# Mutating a minibinder against a SocA-like Panacea domain

The target is an antitoxin SocA-like Panacea domain-containing protein from Coriobacteriia.

Target sequence: MCSVVDVADYILEKYGTMTTMKLQKLAFYSQARALVVNGTPLFDDDFEAWANGPVSPALYALHKGRFLVHPGDLGCHGGKDASLGPGTAAAVDGACGFLSTLSGNQLSQMTHAEDPWMHARKGCSDGDRCRTVIAKESMKDYYSLHPVWSARGGL

Starting binder: MTPAENEAEALRLIANAGLPESLKRENRRRLREAVRALRASTAPTADEEFVMRLAGIASRIDEQLNAQ

Backbone model:
């Protein structure tokens, strides 16, 4: 099983330089699509319901202090297994092919309107950092009915 | 990255995005506001908040480019 960093490194390699906010959301939606389509996660790393949308702390540790990331910026921590297996790469591309055309702000605002983030935010004040984990089951349940990654309305 | 390095990267992004001068001026104004907020802040989260403001500027640039 790969890590969120392996997926993020693949996203940067294929889709180019982007904001750290956008990278986090693309990784989040890639996991959501894998849960829906494959029934299994791409990685075990969790996303937490931070104020600006889902954030994986494992990935955040590598880009903390940056707003923009380029291919290769995650360094040797993620680059070794960046050649994802064809099934994993297909799951990532199935989400990112469309979603990578949106801005980080647009992706962040999308997550704010979706049950997985909203339910995990319950009990957190607006604007506060919130360390509540967004359950993988919540992602699978919601995105099965709302597959946001396709303009063609499907998987 | 230091706040100064992040500011320099944001200035390069604004300059190189291929936007009209009026939008470059708007984005530079937002960057100056973010730097002012950083300099005025004593909060332990000040650097993180600065980074998030810069990410917002970069996202706005993407949206501005898509609207052209």

Every structure and binding effect described here is a computational prediction, not a measurement.

## Mutant 1

With E48Q, L54H and A58V, predicted affinity is far lower than for the starting binder, which remains the current lead. The binder docks differently. On its third helix, Glu48 had a salt bridge to target Arg129 and a hydrogen bond to target Tyr60; neutral Gln48 forms neither, bonding to the backbone of target Cys130 instead. Binder His54 loses leucine's contact with target Phe67, while Val58 keeps touching that ring and also reaches target Thr19 and Met21.

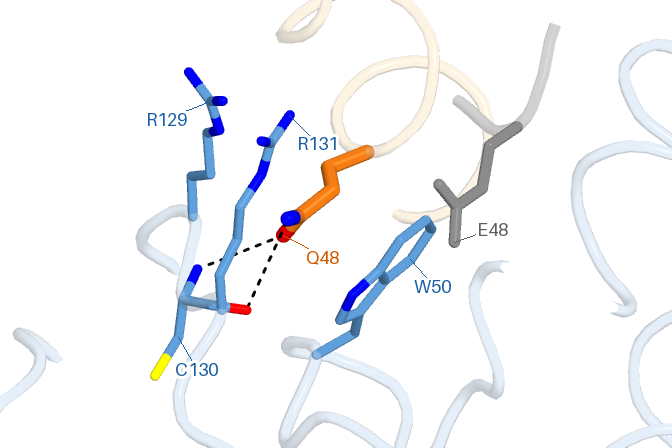
E48Q near target Trp50, Arg129 and Cys130, with the old binder laid onto the new pose (old side chain gray, new orange, target residues blue). In every panel, a dashed line is a polar contact in that particular model; the description keeps to bonds found in a majority of the models.

## Mutant 2

L54D and A55K are expected to hurt greatly. The model cannot place this mutant reliably. In the current lead, Leu54 rests against target Phe67, and Ala55 grazes target Thr19, Met21 and Phe67. Charges are probably costly to bury in this largely nonpolar patch.

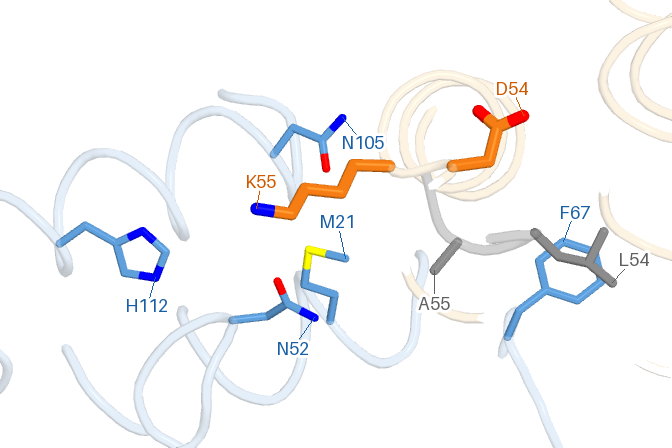
A55K and L54D laid onto the earlier pose, near target Met21, Asn52 and Phe67.

## Mutant 3

M1E with A58Q makes binding much less likely, by the model. No dependable pose emerges. The binder's terminal Met1 lay against target Arg66, and Ala58 against target Phe67. Glutamate might seem a natural partner for arginine, but any benefit may be outweighed by a larger, polar glutamine beside the ring.

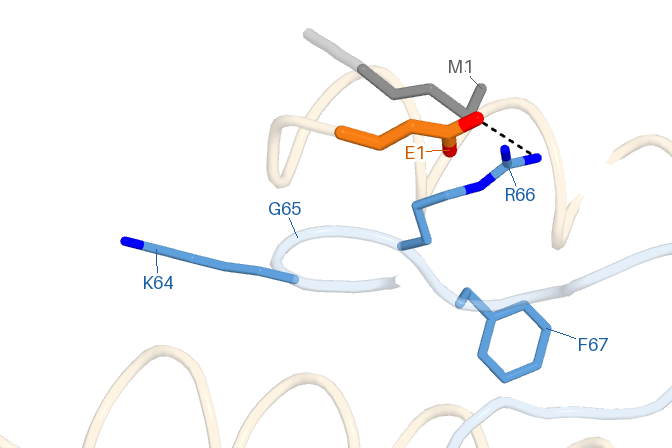
M1E beside target Lys64, Gly65, Arg66 and Phe67.

## Mutant 4

D62R and E63V are predicted to destabilize the complex severely. Binder Glu63, late in helix 3, hydrogen-bonded to target Ser103 and touched target Gln106. Valine cannot make that bond and loses steady contact. Closer contacts from binder Arg62 to target Ser103, and binder Met52 to target Met21, apparently do not compensate.

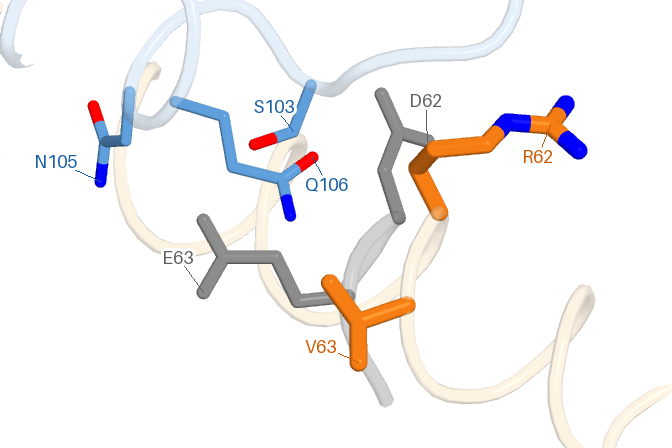
E63V and D62R near target Ser103, Asn105 and Gln106.

## Mutant 5

Predicted affinity is much lower with A55R and S59P. The binder's placement becomes uncertain. Its Ser59 hydrogen-bonded to the backbone of target Asn105; proline lacks the hydroxyl and may kink helix 3. Binder Arg55 also brings a charge to the patch by target Met21 and Phe67. Either could be responsible.

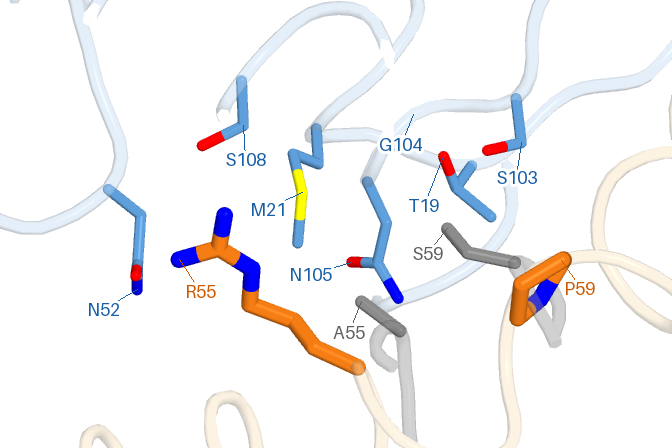
A55R and S59P laid onto the earlier pose, near target Thr19, Met21 and Asn105.

## Mutant 6

The pair M1Y and S59T is expected to hurt badly. Binder Tyr1 adds a hydrogen bond to target Arg66, but Thr59 loses serine's bond to the backbone of target Asn105 despite keeping a hydroxyl. Binder Glu63 also fits less closely against target Ser103 and Gln106. Threonine's branching may disturb the local geometry.

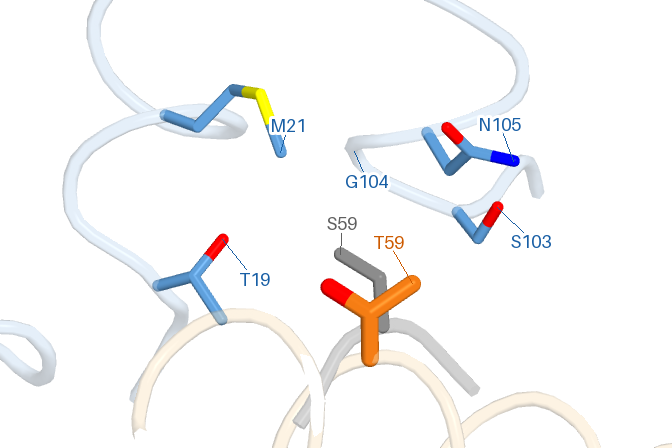
S59T among target Thr19, Ser103, Gly104 and Asn105.

## Mutant 7

By the model, a mutant carrying M1Q, A10G and V51T is far less likely to bind. Its pose is unresolved. The replaced residues all touched the target's Gly65–Phe67 loop. Glycine removes a methyl group beside target Phe67 and may loosen helix 1, while threonine makes a nonpolar contact partly polar.

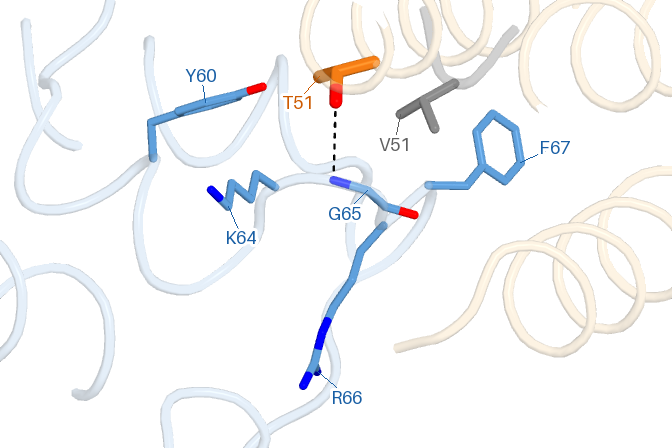
V51T near target Tyr60, Gly65, Arg66 and Phe67.

## Mutant 8

R30M, S59D and D62H are predicted to stabilize the complex. Where serine bonded only to the backbone of target Asn105, binder Asp59 hydrogen-bonds to target Thr19 and the backbones of Gly104 and Asn105. These residues begin a target helix, where exposed amide groups typically welcome a carboxylate. Binder His62 bonds to the backbone of target Thr101 and touches target Leu102 and Ser103. Position 30, in binder helix 2, makes no lasting contact either way. Their shares cannot be separated, and all three mutations pass into the current lead.

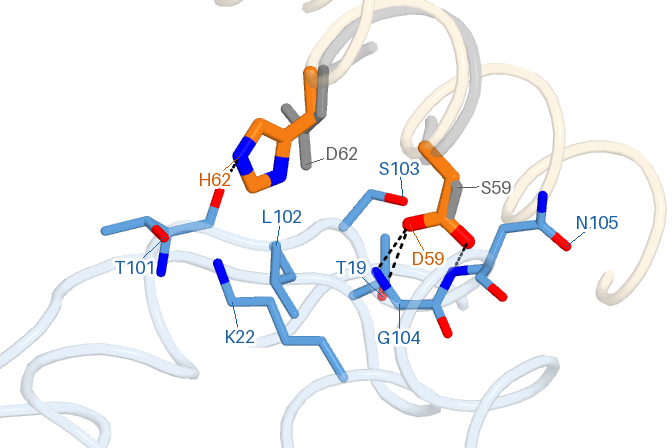
S59D and D62H with target Thr19, Thr101, Ser103, Gly104 and Asn105.

## Mutant 9

E9D, V51P and M52F give lower predicted affinity than the current lead. The shorter Asp9 on binder helix 1 keeps its hydrogen bond to target His70 but no longer reaches target Leu68. Binder Pro51 only brushes the loop that valine pressed against, and Phe52 gains nothing over methionine. Binder Asp59 loses its bond to target Thr19, perhaps because proline distorts helix 3.

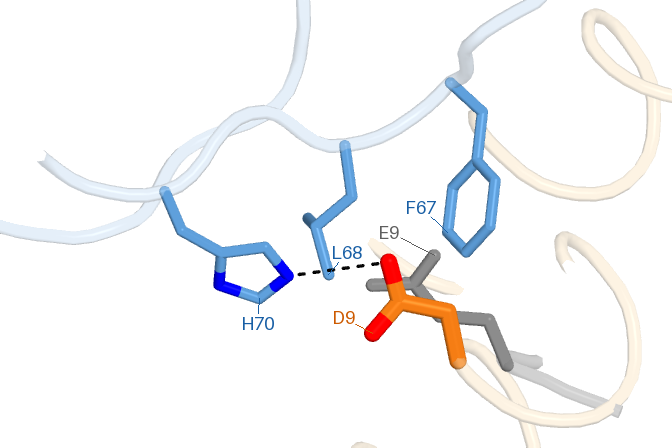
E9D beside target Phe67, Leu68 and His70.

## Mutant 10

N6Y and D59T are predicted to be strongly destabilizing. The model finds no convincing arrangement. Binder Asn6 bonded to the backbone of target Gly65 beside Phe67, a spot tyrosine may be too bulky for. Threonine at binder position 59 removes the carboxylate that engaged target Thr19, Gly104 and Asn105.

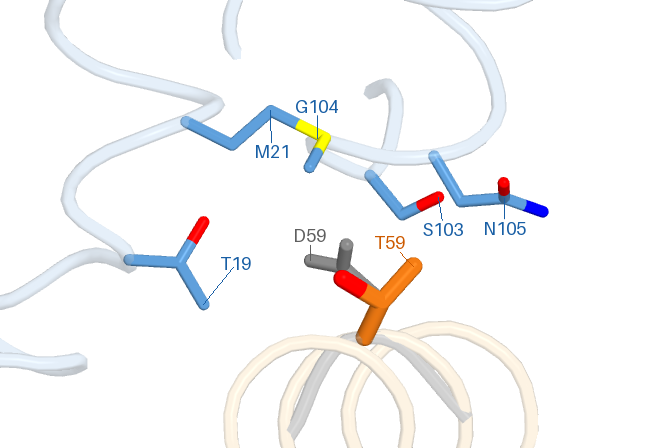
D59T laid onto the earlier pose, near target Thr19, Gly104 and Asn105.

## Mutant 11

Combining N6Y, D59G and E63D makes binding far less likely, by the model. Again the docking is unreliable. Glycine has no side chain to replace the bonds of binder Asp59, and Asp63 may be too short to reach target Ser103. Tyr6 is also present, so the cause stays open.

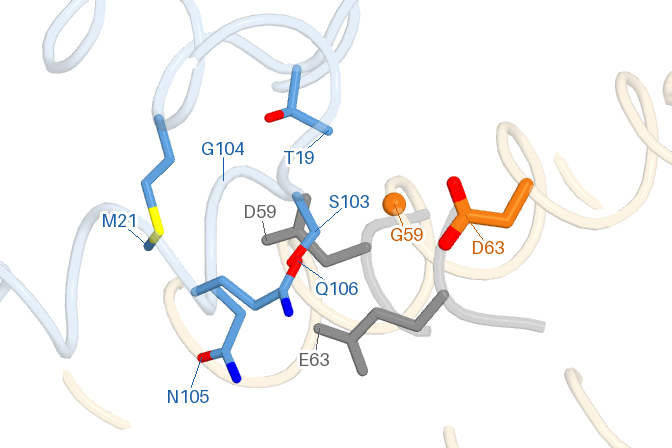
D59G and E63D near target Thr19, Ser103, Asn105 and Gln106.

## Mutant 12

For N6R with V51E, predicted affinity is far lower. Binder Arg6 retains the bond to the backbone of target Gly65, and Glu51 bonds to that backbone and target Tyr60. However, Glu51 gives up valine's contact with target Phe67. The binder shifts, gaining contact with target Trp50 while its Glu9 releases target Leu68 and His70. New hydrogen bonds need not pay for a displaced interface.

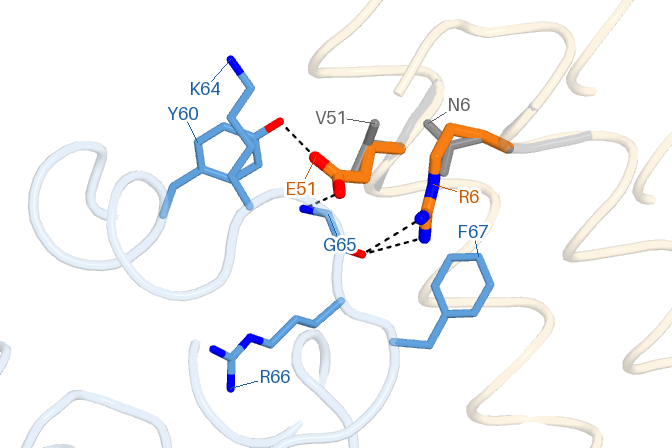
V51E and N6R near target Tyr60, Gly65 and Phe67, with the old binder laid onto the new pose.

## Mutant 13

N6M, E48L and E63Y are expected to hurt considerably. No trustworthy pose results. Each mutation replaces a polar link, to target Gly65, Arg129 and Ser103 respectively. More hydrophobic side chains seem poor substitutes at these sites.

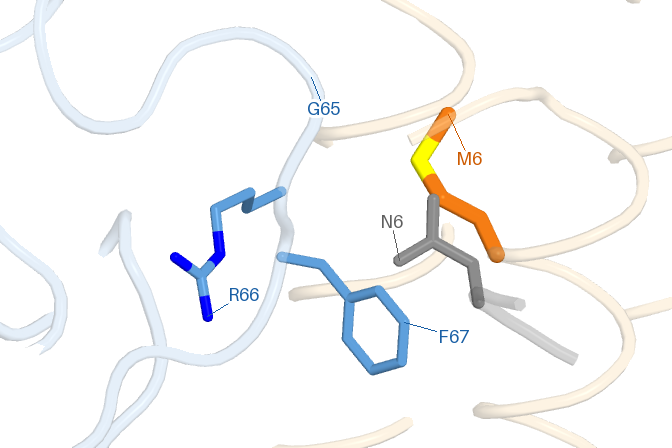
N6M beside target Gly65, Arg66 and Phe67.

## Mutant 14

The model rates the A58T, E63S mutant less likely to bind. Binder Thr58 touches target Thr19 instead of Phe67, and Ser63 falls short of target Ser103 and Gln106. Binder Asp59 also loses its bonds to target Thr19 and Gly104, suggesting that its fit depends on its neighbors.

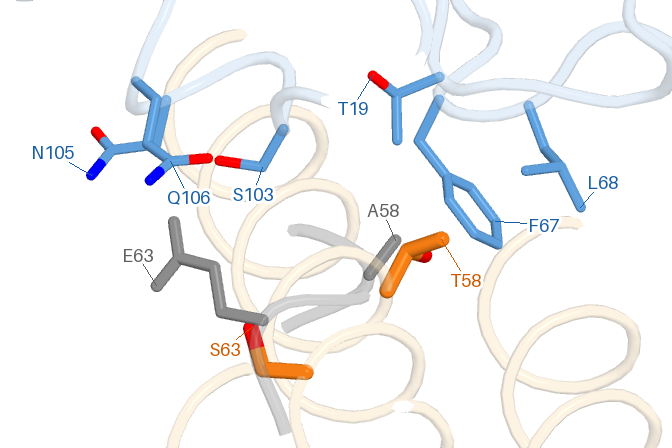
A58T and E63S near target Thr19, Phe67, Ser103 and Gln106.

## Mutant 15

M1R and A10M raise predicted affinity. Binder Met10 offers target Phe67 more nonpolar surface than alanine did, a plausible source of the gain. Binder Arg1 sits near target Arg66, a like-charge pairing that does not explain an improvement. Elsewhere in the binder, Ala55 settles against target Phe67 and the Gly56 backbone bonds to target Asn105, while His62 releases target Thr101 and Leu102. Both mutations join the current lead.

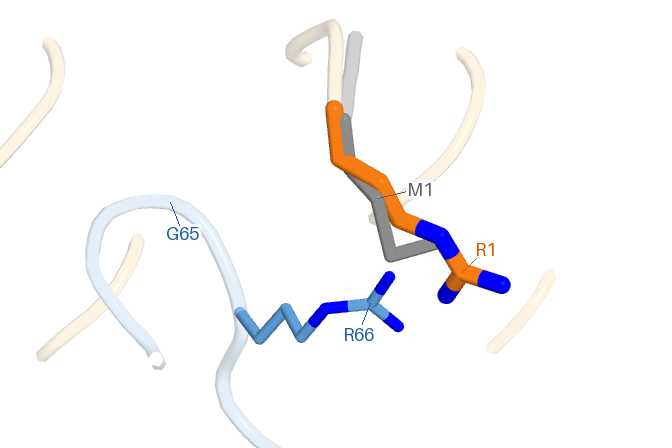
M1R near target Gly65 and Arg66.

## Mutant 16

E48L with L54A is predicted to destabilize the complex greatly. The pose cannot be established. Leucine cannot reproduce binder Glu48's links to target Arg129 and Tyr60, and alanine trims the surface that binder Leu54 presented to target Phe67. Either loss could matter.

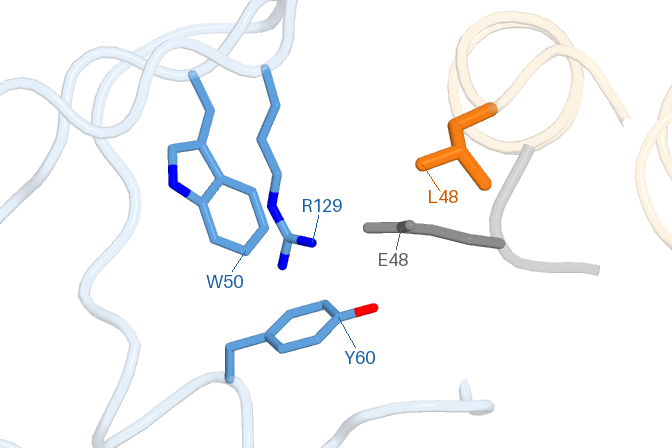
E48L laid onto the earlier pose, near target Trp50, Tyr60 and Arg129.

## Mutant 17

L38H and A55I are expected to help. Binder Ile55 spans target Met21 and Phe67, where alanine made firm contact only with the ring. Given the results with lysine and arginine, this site appears to accept bulk if it is nonpolar. Binder His62 regains its bond to target Thr101, while Gly56 loses its bond to target Asn105. Position 38 in helix 2 has no steady contact, so Ile55 is the likelier contributor, though untested alone. The current lead takes both mutations.

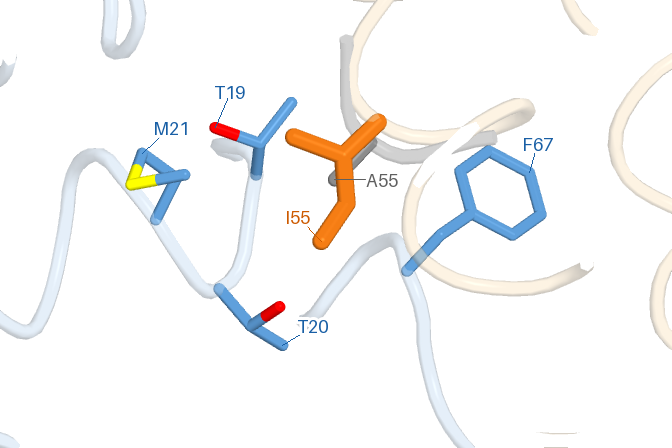
A55I among target Thr19, Met21 and Phe67.

## Mutant 18

With R1M and E33R, predicted affinity is much lower. The binder slides: its Met1 meets target Gly65 rather than Arg66, Asn6 loses its bond to target Gly65, and Glu9 leaves target Leu68 and His70. Binder position 33 has no regular target contact before or after, and removing a like-charge pair should be harmless, so the contacts do not explain the shift.

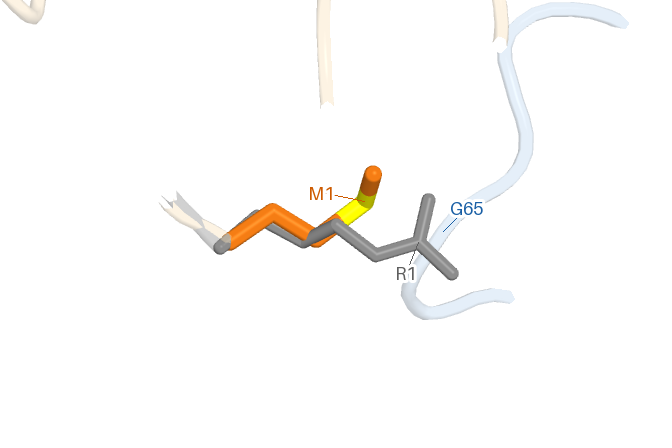
R1M near target Gly65, with the old binder laid onto the new pose.

## What the target asks of a binder

The best design is mutant 17, carrying M1R, A10M, R30M, L38H, A55I, S59D and D62H. Its predicted affinity is far higher than the starting binder's, and its interface is modelled confidently.

Final binder: RTPAENEAEMLRLIANAGLPESLKRENRRMLREAVRAHRASTAPTADEEFVMRLIGIADRIHEQLNAQ

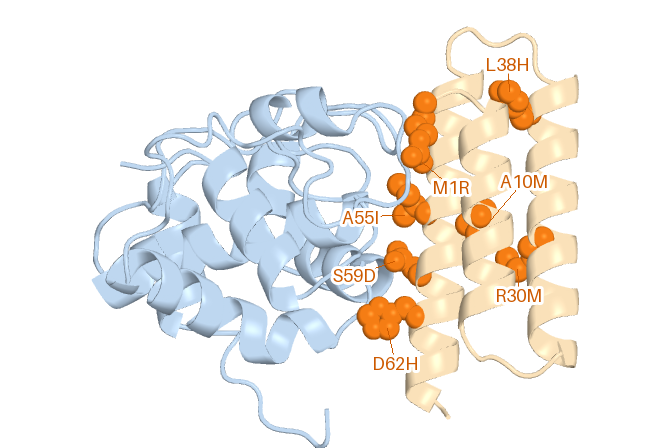
The final complex, with the target pale blue, the binder pale orange and side chains that differ from the start as orange spheres.

The predictions favor a nonpolar cradle around target Phe67, built from binder Met10, Val51, Leu54, Ile55 and a small Ala58, with Ile55 extending to target Met21. They also favor a polar cluster late in helix 3: Asp59 facing target Thr19, Gly104 and Asn105, His62 bonding to target Thr101, and Glu63 long enough to reach target Ser103. Binder Asn6, Glu9 and Glu48 supply further links to target Gly65, His70 and Arg129 respectively.

The predictions disfavor charged or polar residues in the cradle, proline or glycine in the contacting helices, and shortening or replacing the polar links. Binder Arg1 belongs to the favored design, but its role is unexplained. Because mutations always came in groups, these preferences are inferences from the pattern across mutants.